A tryptophan on a strand, with leucines and arginines around it, is the most distinctive feature of the site described here. It belongs to the target, a luciferase family protein from Actinomycetota, and it faces a nanobody whose third loop reaches towards it.

Target sequence: MVTPLPRRRVVNVARETVTLDRLSGGRLILGLGTGRDVWREYSAFGDNGDPRRLARVLDEATAVLTALWAGETVTHRGEVIVDGIRLNPGPVQRPRIPMWFGTNRTSGAPIERAARYDGIFPLGMDPDGIARIAETVAAARGGLADFDIAVAAGPGADLDRLRALGATWAVREFWPGDRPDKILRVIERCAP

Starting nanobody sequence: QVQLQESGGGLVQAGGSLRLSCTTSGLIGLIDIVSWFRQAPGEEREFVGAINWSTGSTDYADSVKGRFTISRDNAKNTFYLQMNSLKTEDTAVYYCAARLSVIIRPGFNNVYWGQGTQVTVSS

Folding the sequences together gives this model.
Amino acid sequence: MVTPLPRRRVVNVARETVTLDRLSGGRLILGLGTGRDVWREYSAFGDNGDPRRLARVLDEATAVLTALWAGETVTHRGEVIVDGIRLNPGPVQRPRIPMWFGTNRTSGAPIERAARYDGIFPLGMDPDGIARIAETVAAARGGLADFDIAVAAGPGADLDRLRALGATWAVREFWPGDRPDKILRVIERCAP
Amino acid sequence: QVQLQESGGGLVQAGGSLRLSCTTSGLIGLIDIVSWFRQAPGEEREFVGAINWSTGSTDYADSVKGRFTISRDNAKNTFYLQMNSLKTEDTAVYYCAARLSVIIRPGFNNVYWGQGTQVTVSS
Repeated sequence: MVTPLPRRRVVNVARETVTLDRLSGGRLILGLGTGRDVWREYSAFGDNGDPRRLARVLDEATAVLTALWAGETVTHRGEVIVDGIRLNPGPVQRPRIPMWFGTNRTSGAPIERAARYDGIFPLGMDPDGIARIAETVAAARGGLADFDIAVAAGPGADLDRLRALGATWAVREFWPGDRPDKILRVIERCAP
Repeated sequence: QVQLQESGGGLVQAGGSLRLSCTTSGLIGLIDIVSWFRQAPGEEREFVGAINWSTGSTDYADSVKGRFTISRDNAKNTFYLQMNSLKTEDTAVYYCAARLSVIIRPGFNNVYWGQGTQVTVSS
């Protein structure tokens, strides 16, 4: 679900996301995180950088990505280095490709980060955690208008219940062992 | 668009070995999982194994554990399926598939398949 920007070159992500956004007719949503937020699914992998550095890289990469999508010529020096890069054309979506941030937290900086953008994807959360995230995001944003809460849902999940907790999308991943011909990531709207 | 091309299939005796290749192109920075599947005539497509692009972690179907190994060559954008101790039951068309890490609203598919390569294991 989540693209771990700290582990990928931001210019390549920008270029490829524009291509895919245009190919899909504006259906792309970019899931973002530090890599630590998706660590538990990949716990055998040992990729565990300094969390403060990973957070700085994520914030810098997100700002650079947003500027590149907007058609700006970007020069940036810090954890992310970009020298005079401009993308043309940009994505088809306005104001930008939606970004959802993954987190296993219900408060603090990860919530404030997600609240500045388009959505949040709670990782490993029970119903109380989802409801808490809806509350803390709403407090940080002044409500939930134009904001998505995307919740991982197993087969047969009750979409009405998820919606009641504040979810706007249910996300299903089919892993090869469950359905051999399926390695899909599918989202379903929880809208009324 | 992601393009996938399998190669390395062929005829091999039971007990032998074969290595399949899957070369990927297009949207490479967005690929998060590469998988191998196989399909014998008249059967459903069967999972063989998968590798996570970013971490290198692997997973295998029980029927091939200990005999098959997935690896990657980052410089060549190529994934391999090393098949050892082959059995006649391993005869199938082998496919590679790639999943993109992004979320896509309904109406567009984020999984791409190769054309397949035939593996035939004779007794």

Numbering is sequential along each chain, not an antibody scheme. The tryptophan is the target's W100. In the starting model, I103 of the binder's CDR3 rested against it, along with the target's I29, R185 and I187. Next to it, the binder's R105 reached G26, R27 and Q93. CDR1 lay along a target helix containing E16 and L20, and CDR2 sat at the rim. All structures and outcomes below were computed, and no effect has been checked by experiment. Each design was compared with the running best, at first the starting nanobody.

## Design 1: T55→E

It would seem from the predictions that T55→E left affinity for the target where it was, so the starting nanobody remained the running best. T55 sits in CDR2 at the rim of the interface, where it touched the target's F45. The glutamate lost that contact and found no steady replacement. A charged side chain with no settled partner probably had little to offer, and the threonine's single contact was little to lose.

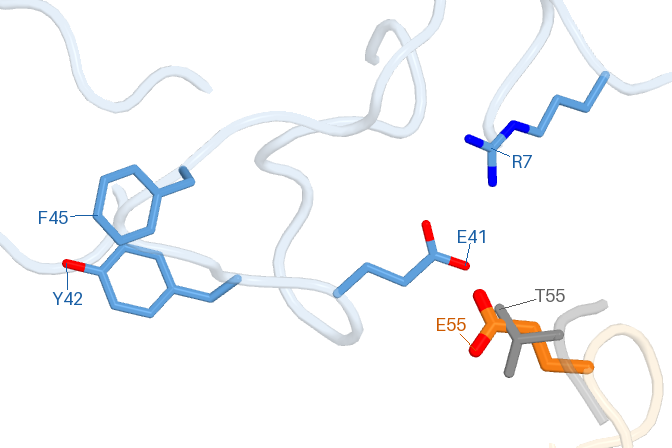
Close-up of T55→E, with the old side chain in gray, the new one in orange and the target's R7, E41, Y42 and F45 in blue. The close-ups each come from a single predicted structure, whose polar contacts are dashed; only those that persist from model to model count as bonds in the text.

## Design 2: L30→F

With L30→F, the binder was predicted to bind the target just as strongly, and the running best did not change. L30, in CDR1, lay against the target's E16 and L20 and made a backbone hydrogen bond to E16. The phenylalanine touched more of the target (R8, E16, T17, L20 and the target's own L30), but the backbone bond was gone. The wider greasy contact may have offset that loss.

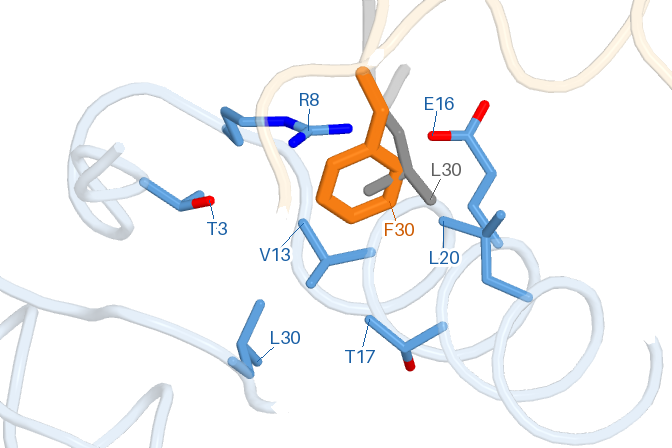
Close-up of L30→F with the target's T3, R8, V13, E16, T17, L20 and L30.

## Design 3: G107→D

The swap G107→D was predicted to be destabilizing for binding, and the starting nanobody was kept. G107 is in CDR3, where it only grazed the target's R27. The aspartate made no steady contact at all, despite the positive charge nearby, while the binder's L27 gained a contact with L20. The contacts do not account for the loss. One possibility is that this spot tolerates little beyond a glycine.

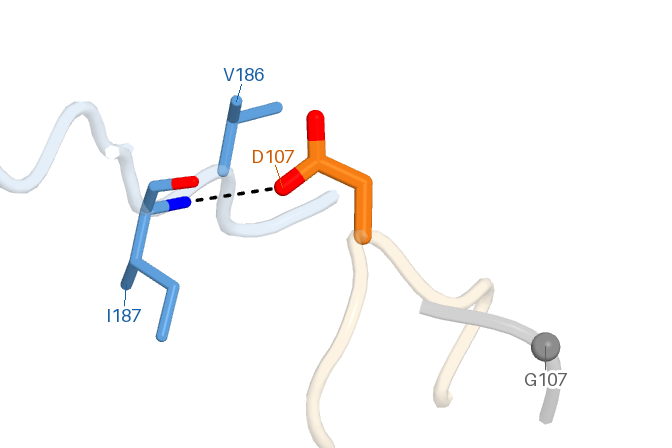
Close-up of G107→D, the old binder laid onto the new pose, with the target's V186 and I187.

## Design 4: R99→Q + I103→V

For this binder, R99→Q + I103→V was predicted to hinder binding, so neither swap was carried forward. Both positions are in CDR3. R99 had formed a salt bridge with the target's E173; the uncharged glutamine instead bonded to the backbone of I183 and touched I183 and L184. V103 kept the backbone pairing with I29 and the contacts with I29, W100 and I187, but no longer reached R185. Losing a charge pair and trimming a greasy side chain could each have contributed, and the pair cannot be separated.

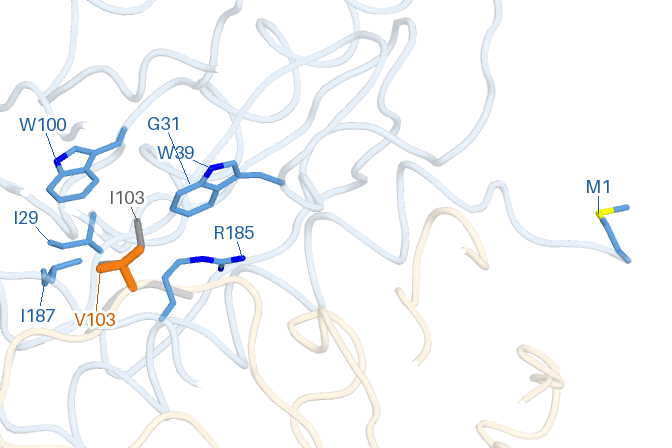
Close-up of I103→V with the target's M1, I29, G31, W39, W100, R185 and I187.

## Design 5: L100→I + I103→A

With L100→I + I103→A included, the binder was expected to underperform the running best, which stayed as it was. I100 still touched the target's L20, as the leucine had. A103 kept its backbone pairing with I29 but, of the old side-chain contacts, held only I187, losing I29, W100 and R185. The binder's R105 also lost its bond to the backbone of G26. Alanine is probably too small to fill the space beside W100, although the two swaps were not tested apart.

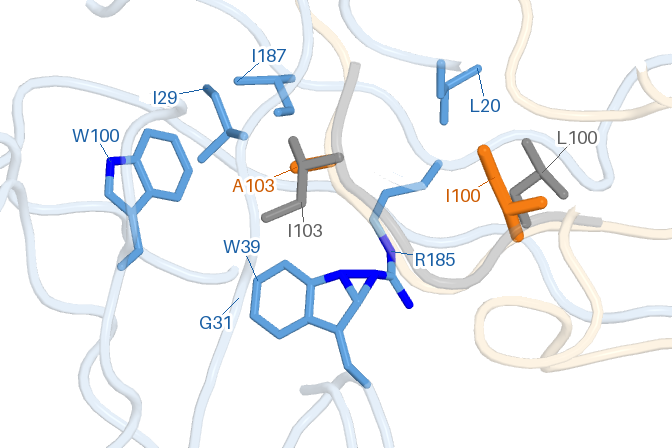
Close-up of L100→I and I103→A with the target's L20, I29, G31, W39, W100, R185 and I187.

## Design 6: L30→F + G107→R

It would seem from the predictions that L30→F + G107→R left affinity for the target far lower, and the running best stood. The model could not place this complex with any confidence, so there are no new contacts to read. L30→F alone had been neutral in the same background, so suspicion falls on G107→R, or on the combination. Aspartate had also done worse at 107, which suggests that added size, rather than one particular charge, is the difficulty there.

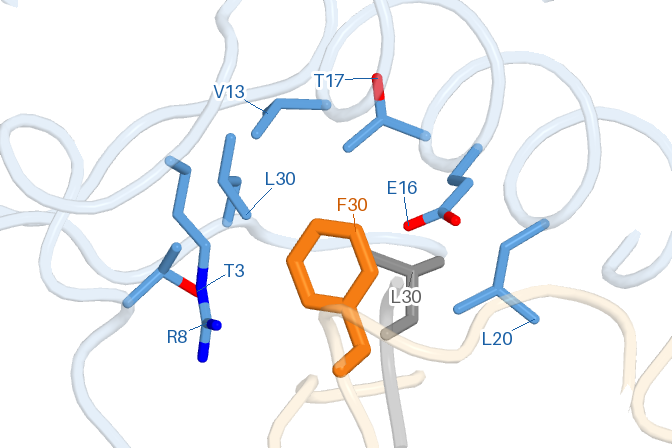
Close-up of L30→F with the target's T3, R8, V13, E16, T17, L20 and L30.

## Design 7: L27→R

With L27→R, the binder was predicted to bind the target far less strongly, and the swap was dropped. L27 sits in CDR1, where it touched the target's E16 and T19, with L20 and L23 close by. No reliable placement emerged for the arginine version. A positive charge might have been expected to suit E16, but a charged side chain is also costly to bury beside leucines, and that may have weighed more.

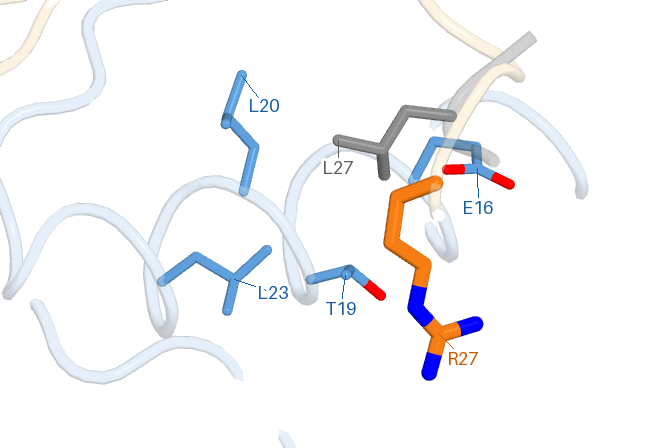
Close-up of L27→R with the target's E16, T19, L20 and L23.

## Design 8: S101→V + I103→M

The pair S101→V + I103→M was predicted to be neutral for binding, and the starting nanobody remained the running best. In CDR3, V101 kept the serine's backbone hydrogen bond to the target's R185. M103 kept the backbone pairing with I29 and the contacts with W100, R185 and I187, exchanging its side-chain contact with I29 for one with F121. Methionine is greasy and about as bulky as isoleucine, which may be why little changed.

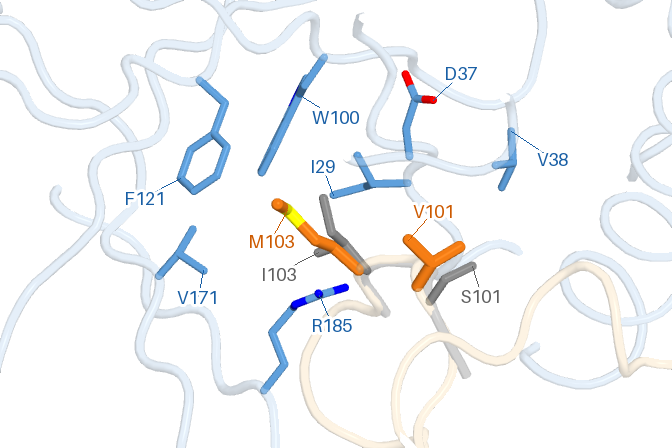
Close-up of S101→V and I103→M with the target's I29, D37, V38, W100, F121, V171 and R185.

## Design 9: L30→I + S101→T

For this binder, L30→I + S101→T was predicted to hinder binding, and the running best did not move. I30 still touched the target's E16 and L20 but lost the backbone hydrogen bond to E16. T101 kept its own backbone bond to R185. Elsewhere, the binder's L27 gained L20 and I33 gained I183. The contacts do not settle the matter: L30→F had lost the same bond at no predicted cost, and these two swaps were made together.

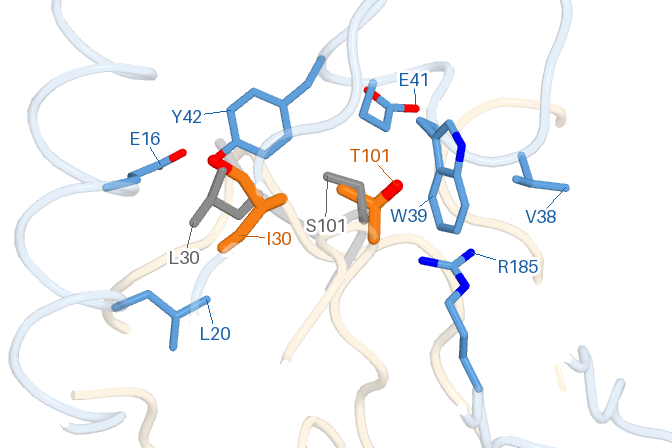
Close-up of L30→I and S101→T with the target's E16, L20, V38, W39, E41, Y42 and R185.

## Design 10: R105→N

With R105→N included, the binder was expected to underperform the running best by a wide margin, and the arginine was retained. R105 is a hub of CDR3. Its side chain bonded to the backbone of the target's G26 and to Q93 and lay against R27 and I29, while its backbone paired with R27. With asparagine, the modelled complex had no trustworthy arrangement. The shorter, uncharged side chain probably cannot span the same set of partners.

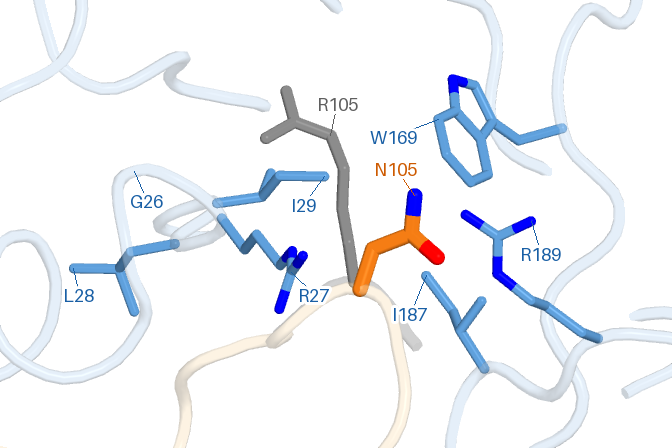
Close-up of R105→N with the target's G26, R27, L28, I29, W169, I187 and R189.

## Design 11: G29→D + S54→W

It would seem from the predictions that G29→D + S54→W left affinity for the target higher, and this design became the running best. G29, in CDR1, had made backbone hydrogen bonds to the target's R8 and E16. D29 kept the one to E16 and added a hydrogen bond to N12, although its negative charge sat close to that of E16. In CDR2, S54 had only brushed R7, and W54 found no steady contact. The new polar bond to N12 is a plausible source of the gain, but the swaps were not separated.

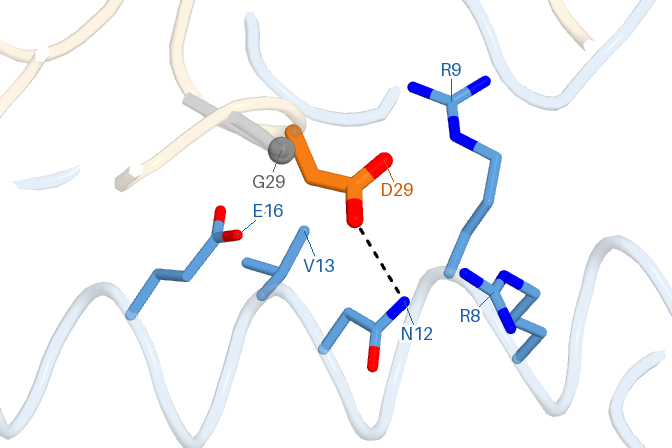
Close-up of G29→D with the target's R8, R9, N12, V13 and E16.

## Design 12: V102→F

With V102→F added to the new running best, the binder was predicted to bind the target less strongly, so V102 was kept. This CDR3 valine touched the target's L28 and made a backbone hydrogen bond to R185. The phenylalanine gave up that bond but spread over T17, L20, L28 and the target's L30, while the binder's W54 and T55 came to touch R40. The binder's own L30 lost its backbone bond to E16 and its contact with T17. The larger ring may have gained surface at its neighbors' expense.

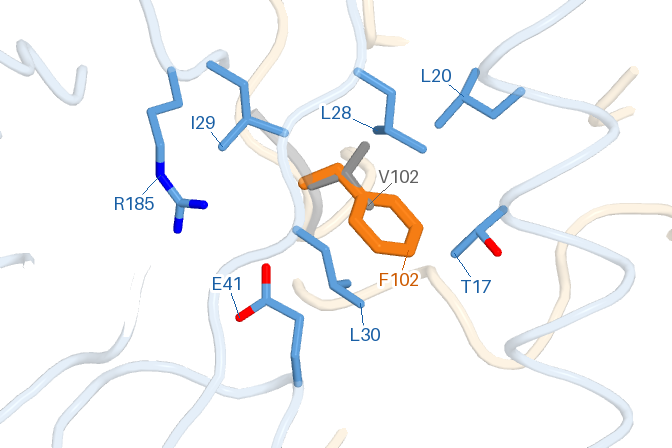
Close-up of V102→F with the target's T17, L20, L28, I29, L30, E41 and R185.

## Design 13: L27→K

The swap L27→K was predicted to be strongly destabilizing for binding, and the running best was unchanged. K27 touched the same target residues as the leucine, E16 and T19. In CDR3, the binder's I104 exchanged L20 for L28, and R105 gained I187. These shifts do not explain so large a loss. As with arginine at this position, the cost of burying a charge near leucines is a reasonable suspect.

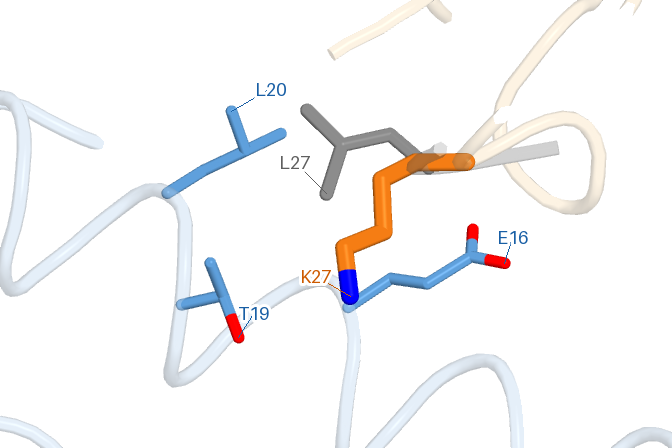
Close-up of L27→K with the target's E16, T19 and L20.

## Design 14: T55→E

For this binder, now carrying D29 and W54, T55→E was predicted to help binding, and it joined the running best. T55 had no steady contact in this background, whereas E55 lay against the target's R40. The same swap had been neutral in the starting nanobody, where the glutamate found no partner. The attraction between opposite charges probably accounts for the difference.

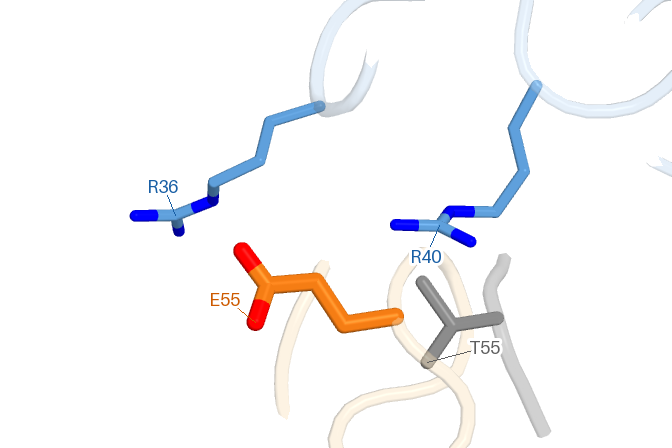
Close-up of T55→E with the target's R36 and R40.

## Design 15: S101→W

With S101→W included, the binder was expected to outbind the running best, and it took that place. S101 had offered the target only a backbone hydrogen bond to R185. W101 kept that bond and laid its side chain against the target's V13 and L30. The binder's L30 gained a contact with L20, while L100 lost its own. A large aromatic side chain covering greasy residues that serine could not reach is the likely reason.

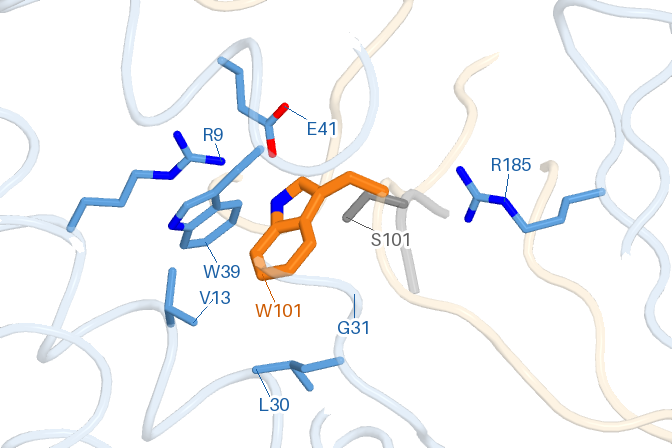
Close-up of S101→W with the target's R9, V13, L30, G31, W39, E41 and R185.

## The resulting design

The overall best was therefore the starting nanobody with G29→D + S54→W + T55→E + S101→W, predicted to bind far more strongly than the start.

Final nanobody sequence: QVQLQESGGGLVQAGGSLRLSCTTSGLIDLIDIVSWFRQAPGEEREFVGAINWWEGSTDYADSVKGRFTISRDNAKNTFYLQMNSLKTEDTAVYYCAARLWVIIRPGFNNVYWGQGTQVTVSS

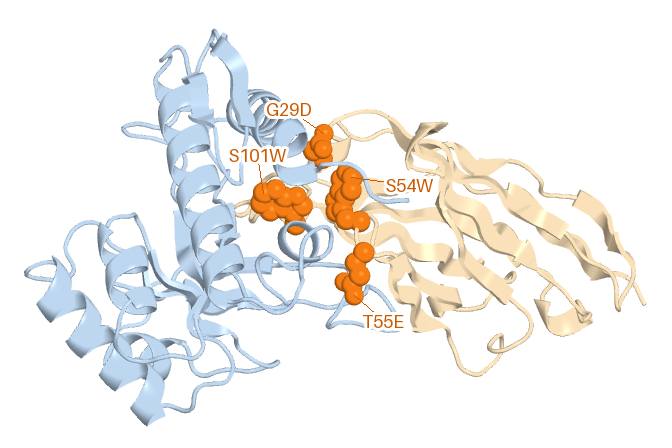
The whole final complex, target in pale blue and binder in pale orange, with the side chains that differ from the start as orange spheres.

In its model, D29 bonded to N12 and touched R9, W54 lay against R9 and E41, E55 formed a salt bridge with R40, and W101 covered V13 and the target's L30.

## What this target wants from a binder

The predictions favored a greasy CDR3 core held in place by a few well-matched polar contacts. Position 103 carries the center, beside W100 and I187. Isoleucine served well there and methionine seemed tolerable, while valine and alanine appeared only in weaker pairs. Position 105 wants arginine, whose reach asparagine lacks. Position 102 favored valine over phenylalanine, and position 101 favored tryptophan, which covers V13 and L30 of the target.

On the helix side, position 27 wants leucine, since both positive replacements were predicted to be very costly. Position 30 accepted leucine or phenylalanine, with isoleucine in doubt because it was tried only alongside another swap. Aspartate at 29 suits N12, though its benefit was never separated from that of tryptophan at 54. Glutamate at 55 suits R40, but it helped only once those two were present.

The predictions advise against charge at 27, a shortened side chain at 105 and probably anything larger than glycine at 107. Removing the charge at 99, which pairs with E173, also looks risky, though it was tested only together with a change at 103.